Mutating a minibinder against a Campylobacterota transcriptional repressor

The target is a transcriptional repressor from Campylobacterota, or possibly one domain of it: MNYENLLRGHSLKVTPQRLGILSLMEKEGHVSVEDLFTKIKKTFPSISLATLYKNMTAMISVDLVKEVTIPNMKAKYEIIKAEHSHVLCEKCGEFKDIDLDMSGVLKTAKENSHYEMHHVDLVLSGICPECQSS

The starting binder is: SRRKRRIARIVRRVLRVAGLSEADYSESMIRNMSKDEAENLLEPIYFKSKSAEVDAAIFAALAELEEMDD

Modelled complex:
């Protein structure tokens, strides 16, 4: 992924801290602020939580990054990509992407509510394959 | 100063949301905090928190502190 082009495509100033943040987020997939802060300090030892949050807020405000709300857990953050859903293992806390065809669900939702749908957030909770075999 | 009073207000709000007593912190220190000192106080609270409400309050406080220099 070319993070410099990604930042410019969203009209954000290219900075070493933002490039580092995006690289870590891509590597981790979904990351909490705590994990991101711990890892980014390895590259930028003097970065503050306030500075990290400022960079995260800037990237969220231009739809480069989004917050993913998880029941009873600290929020995770990811680089915005093609629409997808999430699964959460209730036993071990594993959090993964899944692709679901939401077209039928959205069509029915529009028909039954008469809303113009702009956004969907879906987290499915269950038991992952490893926890099922324990 | 007006700046220090605003910083103290921000910090006290987070302490209240987190359920932490101001008595556990020096009143003189809170009233006289710099921006950096306030951020250093808030960071451990964030890392120990398991509450989305506390997390939101801390991020709101960090945003307010950052705006004071911009």
């Amino acid at each position: 992924m070319n993070y410099e082009n990604l930042l410019r495509g969203h009209s954000l100033k290219v900075t070493p801290q933002r490039l580092g943040i995006l690289s870590l987020m891509e590597k981790e997939g979904h990351v909490s602020v705590e994990d991101l802060f711990t890892k980014i300090k390895k590259t930028f030892p003097s970065i503050s939580l306030a500075t990290l949050y400022k960079n995260m807020t800037a990237m969220i405000s231009v739809d480069l990054v989004k917050e993913v709300t998880i029941p009873n857990m600290k929020a995770k953050y990811e680089i915005i990509k093609a629409e997808h859903s999430h699964v959460l293992c209730e036993k071990c806390g594993e959090f993964k992407d899944i692709d679901l065809d939401m077209s039928g669900v959205l069509k029915t939702a529009k028909e039954n509510s008469h809303y113009e749908m702009h956004h969907v957030d879906l987290v499915l909770s269950g038991i992952c394959p490893e926890c099922q075999s324990s | 100063s007006r700046r220090k009073r605003r910083i103290a207000r921000i910090v006290r709000r987070v302490l209240r949301v987190a359920g932490l007593s101001e008595a556990d912190y020096s009143e003189s220190m809170i009233r006289n905090m710099s921006k950096d000192e306030a951020e250093n106080l808030l960071e451990p609270i964030y890392f120990k928190s398991k509450s989305a409400e506390v997390d939101a309050a801390i991020f709101a406080a960090l945003a307010e502190l950052e705006e004071m220099d911009d």

Every structure here is a prediction, and every statement about binding is inferred from those predictions rather than measured.

The first design mutates the binder from A to E at position 23 and D to E at position 55, and is predicted to bind far better. The starting binder has no reliable pose to compare with, but now E55, in helix 4, packs against target K74 and hydrogen bonds to the backbone of target A75. Glutamate is one carbon longer than aspartate, which may provide the necessary reach. E23 sits in a loop without lasting target contact, though its contribution cannot be separated out. This becomes the working design.

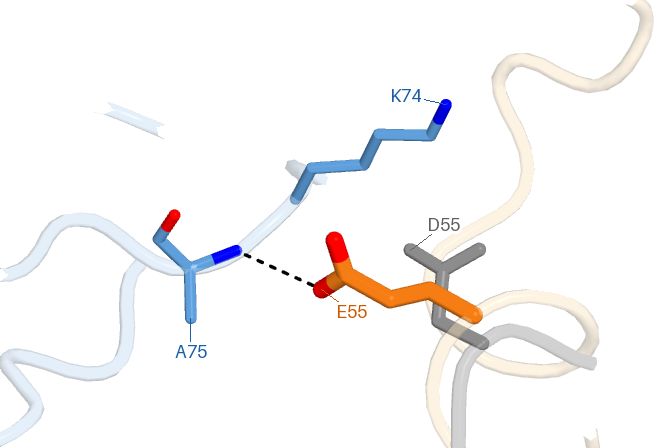
D to E at binder position 55, with the old side chain in gray, the new one in orange and target K74 and A75 in blue. Dashes in these pictures mark polar contacts in a single prediction; the text counts only contacts that most of the models share.

Next come Y to F at position 46 and E to R at position 66. They are expected to hurt badly, and no reliable pose remains. Binder Y46, in helix 3, packs against target V33, E34, L49 and K74, and phenylalanine lacks the hydroxyl it uses to bond to the E34 backbone. Binder E66, in helix 4, forms a salt bridge with target K54, where arginine would set positive against positive. Either could explain the loss, and both are dropped.

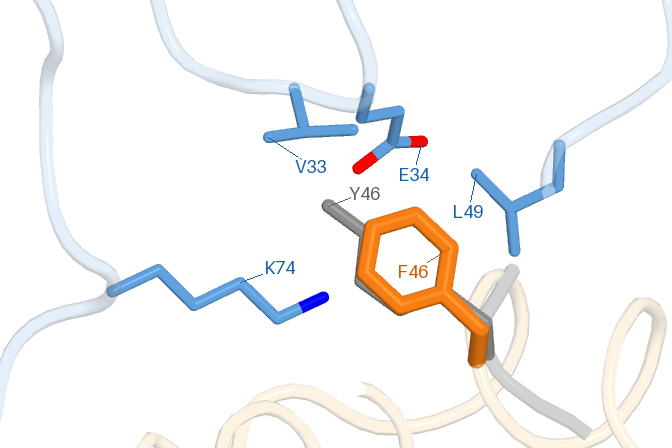
Y to F at binder position 46, beside target V33, E34, L49 and K74.

With L to V at position 41 and L to F at position 62, the binder is predicted to bind better. Position 41, in helix 3, has no stable target contact either way. In helix 4, F62 meets target L49, A50 and Y53 as leucine did, and its larger ring may cover that hydrophobic patch more fully. Elsewhere, binder F47 gains packing on target L49 and binder E39 gains a salt bridge to target K54, although binder K35 also comes near that like-charged lysine. Both mutations join the working design.

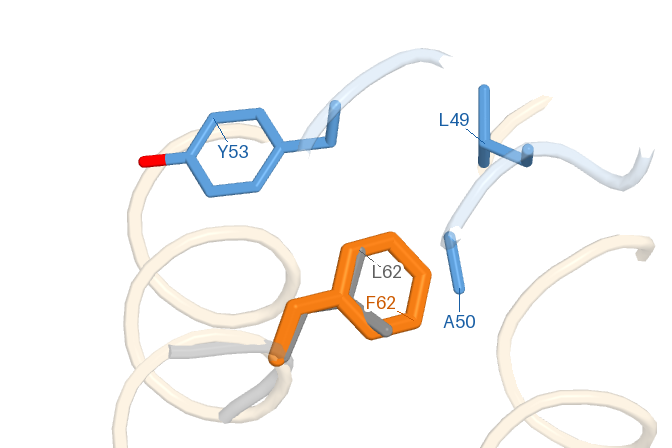
L to F at binder position 62, beside target L49, A50 and Y53.

Changing A to R at position 56 and E to D at position 66, both in helix 4, is expected to help. Position 56 makes no lasting contact with the target before or after, while D66 keeps glutamate's packing and salt bridge with target K54. The shorter acid evidently still reaches, but the contacts do not explain the gain. The working design takes both mutations.

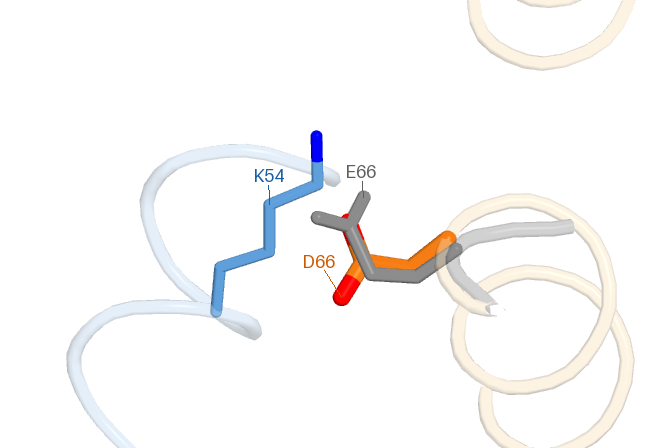
E to D at binder position 66, beside target K54.

The next design carries N to Q at position 32 and K to R at position 48, and is predicted to bind about the same. These conservative swaps lie in helices 2 and 3, where neither the old nor the new side chains engage the target consistently. The working design stays as it is.

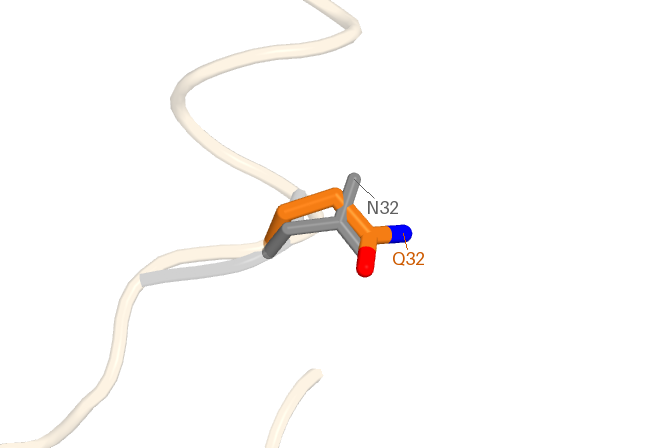
N to Q at binder position 32, with no target residue near enough to draw.

D to A at position 36, together with A to G at position 52, is expected to make little difference. Position 36, in helix 3, has no stable contact in either form. Binder A52, in helix 4, rests its methyl group on target M73, whereas glycine only grazes target N72, M73 and K74. That small contact seems dispensable, but neither mutation is kept.

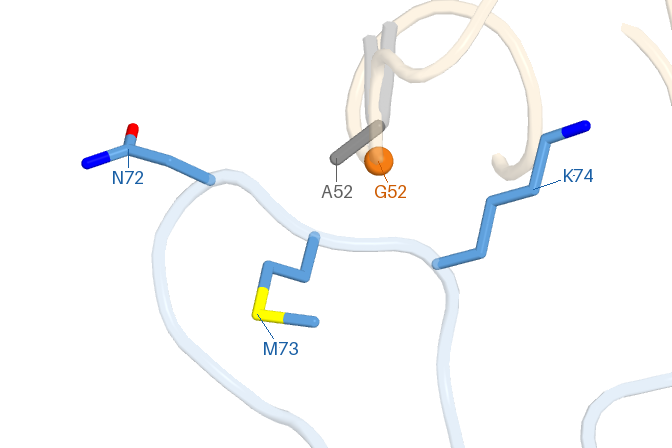
A to G at binder position 52, beside target N72, M73 and K74.

A design with K to N at position 50 and F to Y at position 62 is predicted to bind worse. Position 50, in the loop between helices 3 and 4, only brushes target K74 with either residue. Y62 still packs on target L49, A50 and Y53, so no lost contact accounts for the decline. Its hydroxyl may be awkward on a hydrophobic patch, though the loop mutation could also matter. Both are set aside.

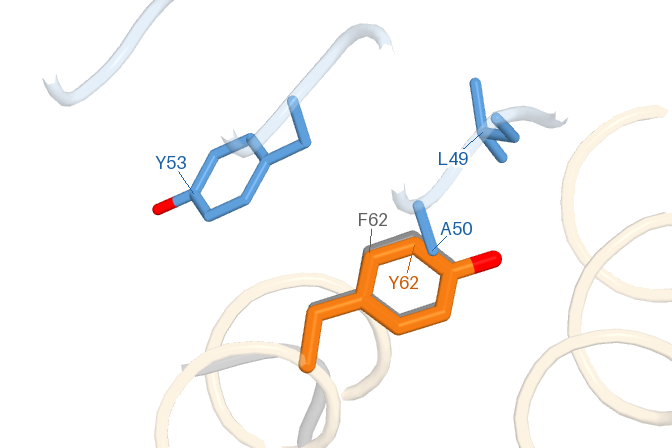
F to Y at binder position 62, beside target L49, A50 and Y53.

Mutating K to E at position 35 and K to Q at position 50 is expected to hurt. Binder K35, in helix 3, lies near target K54, so reversing its charge looks attractive, but E35 finds no lasting partner. Q50 just skims target E34 and K74, where lysine skimmed K74. These contacts leave the decline unexplained, and the working design keeps both lysines.

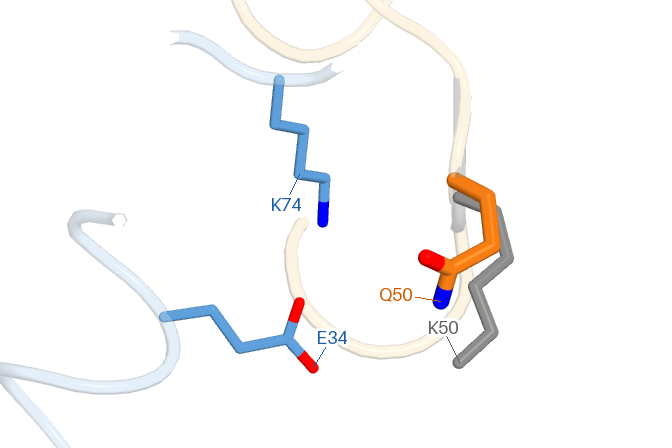
K to Q at binder position 50, beside target E34 and K74.

F to R at position 59 is now paired with F to Y at position 62, and the design is predicted to bind far worse. Binder F59, in helix 4, packs against target V33 and Y53. Arginine keeps Y53 and makes a salt bridge with target E67, but loses V33, while Y62 retains its predecessor's contacts. The drop is larger than in the earlier Y62 design, suggesting that a salt bridge is a poor trade for the ring's hydrophobic packing. Neither mutation is adopted.

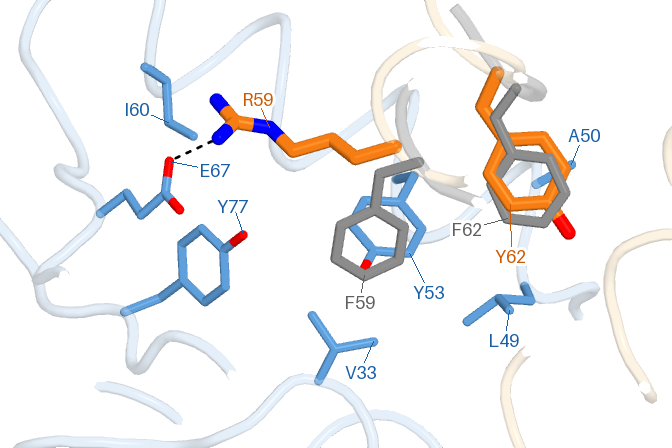
F to R at binder position 59 and F to Y at position 62, among target V33, L49, A50, Y53, I60, E67 and Y77.

Predicted binding is essentially unchanged by K to P at position 50 with A to G at position 52. Proline touches target K74 as lightly as lysine does, and glycine again gives up the packing on target M73 for glancing contacts. The binder's loop apparently accepts a rigid, uncharged residue here, at least beside this glycine. The working design is retained.

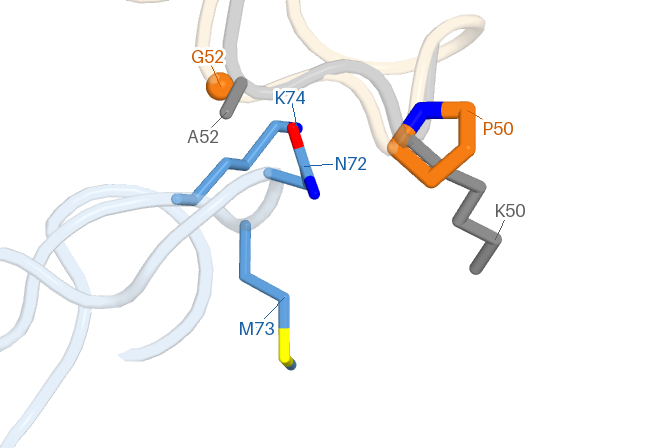
K to P at binder position 50 and A to G at position 52, near target N72, M73 and K74.

Combining A to G at position 52 with I to V at position 58 is expected neither to help nor to hurt. G52 behaves as before, and position 58, in helix 4, has no consistent target contact with either side chain. Binder E43 also stops packing on target F37, without evident cost. Neither mutation is carried forward.

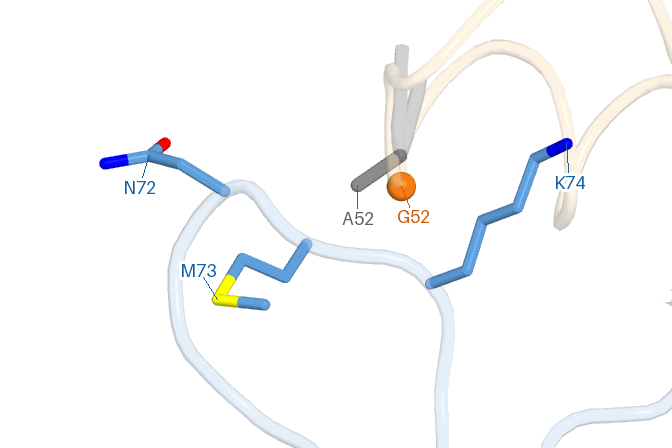
A to G at binder position 52, with target N72, M73 and K74 nearby.

With K to R at position 50 and D to Y at position 66, the binder is predicted to bind much worse. R50 remains a faint contact with target K74. Y66 packs on target Y53 and K54 and hydrogen bonds to the backbone of target A50, but loses aspartate's salt bridge to K54. That charge pair is plausibly worth more than the added contacts, which would also fit the earlier result with arginine at 66. The working design keeps K50 and D66.

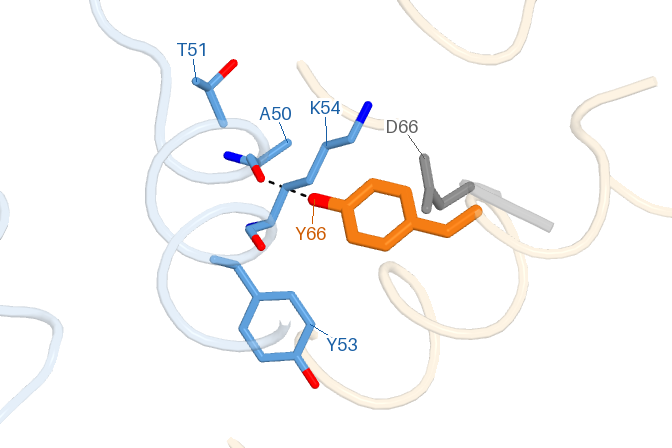
D to Y at binder position 66, beside target A50, T51, Y53 and K54.

E to Q at position 43 and Y to T at position 46, both in helix 3, are expected to hurt severely, leaving no dependable pose. Binder E43 packs on target F37 and L49 and hydrogen bonds to the L49 backbone. Glutamine has a similar shape but no charge, and may not preserve that bond. Threonine is too short to replace Y46's ring or reach as far with its hydroxyl. The cost cannot be divided between them, and both are discarded.

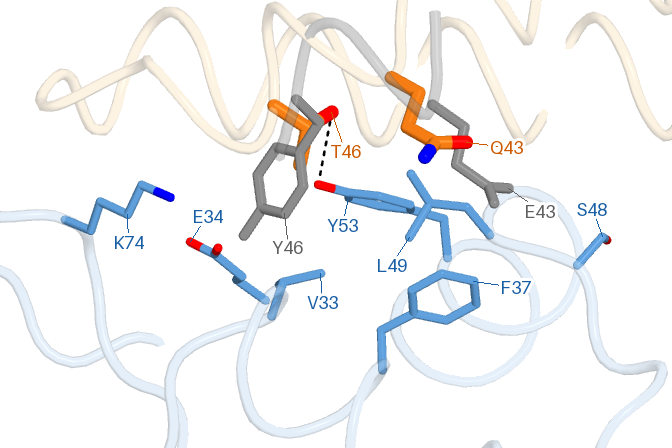
E to Q at binder position 43 and Y to T at position 46, among target V33, E34, F37, S48, L49, Y53 and K74.

Another design takes F to Y at position 47 and F to V at position 59. It is predicted to bind far worse, again without a trustworthy pose. Binder F47, in helix 3, lies against target E34, F37 and L49, where an added hydroxyl might not fit. Valine at 59 probably cannot span target V33 and Y53, so, like arginine, it may forfeit packing that the ring supplies. Both phenylalanines stay.

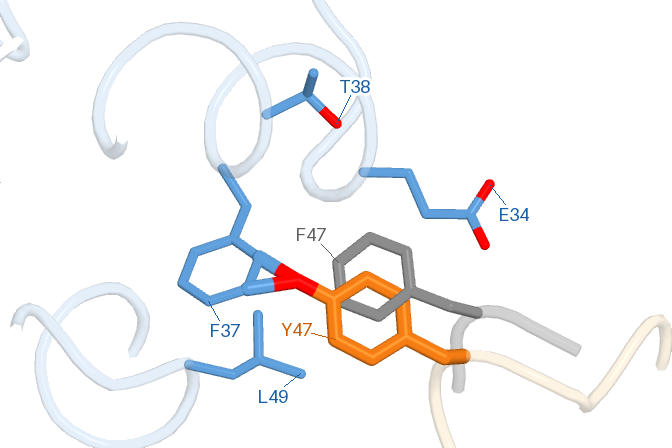
F to Y at binder position 47, beside target E34, F37, T38 and L49.

Swapping F to V at position 47 and S to W at position 51 is expected to hurt. The smaller V47 still packs on target F37 but loses E34 and L49, and binder D66 no longer packs on target K54. At loop position 51, bulky tryptophan only grazes target K74, just as serine did. The lost packing is a likely cause, and the working design is unchanged.

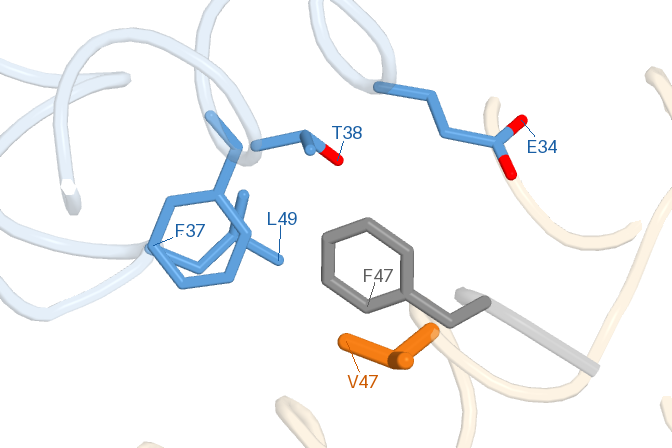
F to V at binder position 47, beside target E34, F37, T38 and L49.

A design with F to K at position 47 and S to Q at position 51 is predicted to bind worse. K47 likewise keeps only target F37, and Q51 stays a marginal contact with target K74. Binder Y46 loses its packing and backbone hydrogen bond with K74, and binder D66 loses its packing on target K54. With both lysine and valine at 47, contacts loosen elsewhere, hinting that phenylalanine helps seat the whole binder, although position 51 changed each time too. These mutations are dropped.

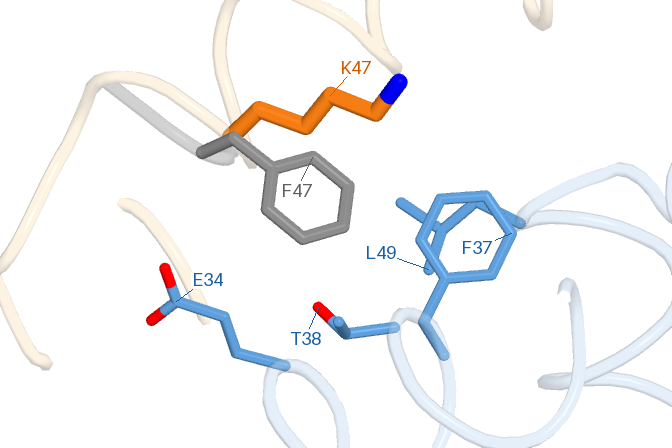
F to K at binder position 47, beside target E34, F37, T38 and L49.

The best design overall is the fourth, which is predicted to bind far better than the start and has a confidently modelled interface. It carries E23, V41, E55, R56, F62 and D66: SRRKRRIARIVRRVLRVAGLSEEDYSESMIRNMSKDEAENVLEPIYFKSKSAEVERAIFAAFAELDEMDD

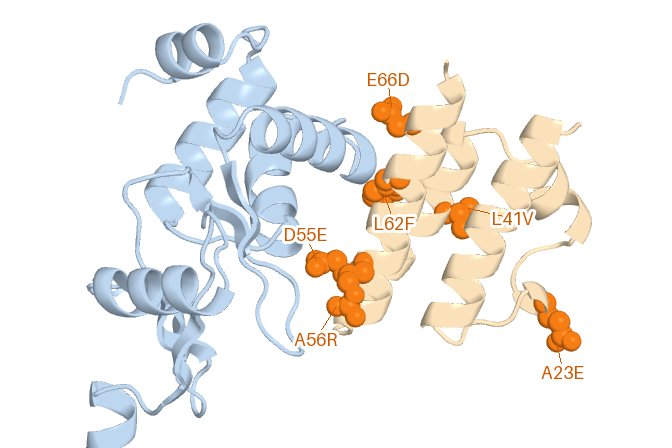
The final complex, with the target in pale blue, the binder in pale orange and side chains that differ from the start as orange spheres.

For this target, the predictions favor aromatic side chains on binder helices 3 and 4 covering the surface around target V33, F37, L49 and Y53. That means phenylalanine at 47, 59 and 62, and tyrosine at 46, whose hydroxyl can bond to the target's E34 backbone. Acids surround this core: binder E39 and D66 pair with target K54, while binder E43 and E55 hydrogen bond to the target backbone at L49 and A75. The backbones of binder Y46 and S49 also bond to target K74. Binder position 52 accepts alanine or glycine, and the conservative swaps at 32, 48 and 58 appear tolerated.

Because mutations came in pairs, these preferences remain inferences. The predictions argue against replacing the aromatics with small or charged residues, adding a hydroxyl at 47 or 62, removing the one at 46, or giving up the negative charge at 66. A new salt bridge or extra packing is not expected to help if it displaces an interaction better suited to that spot.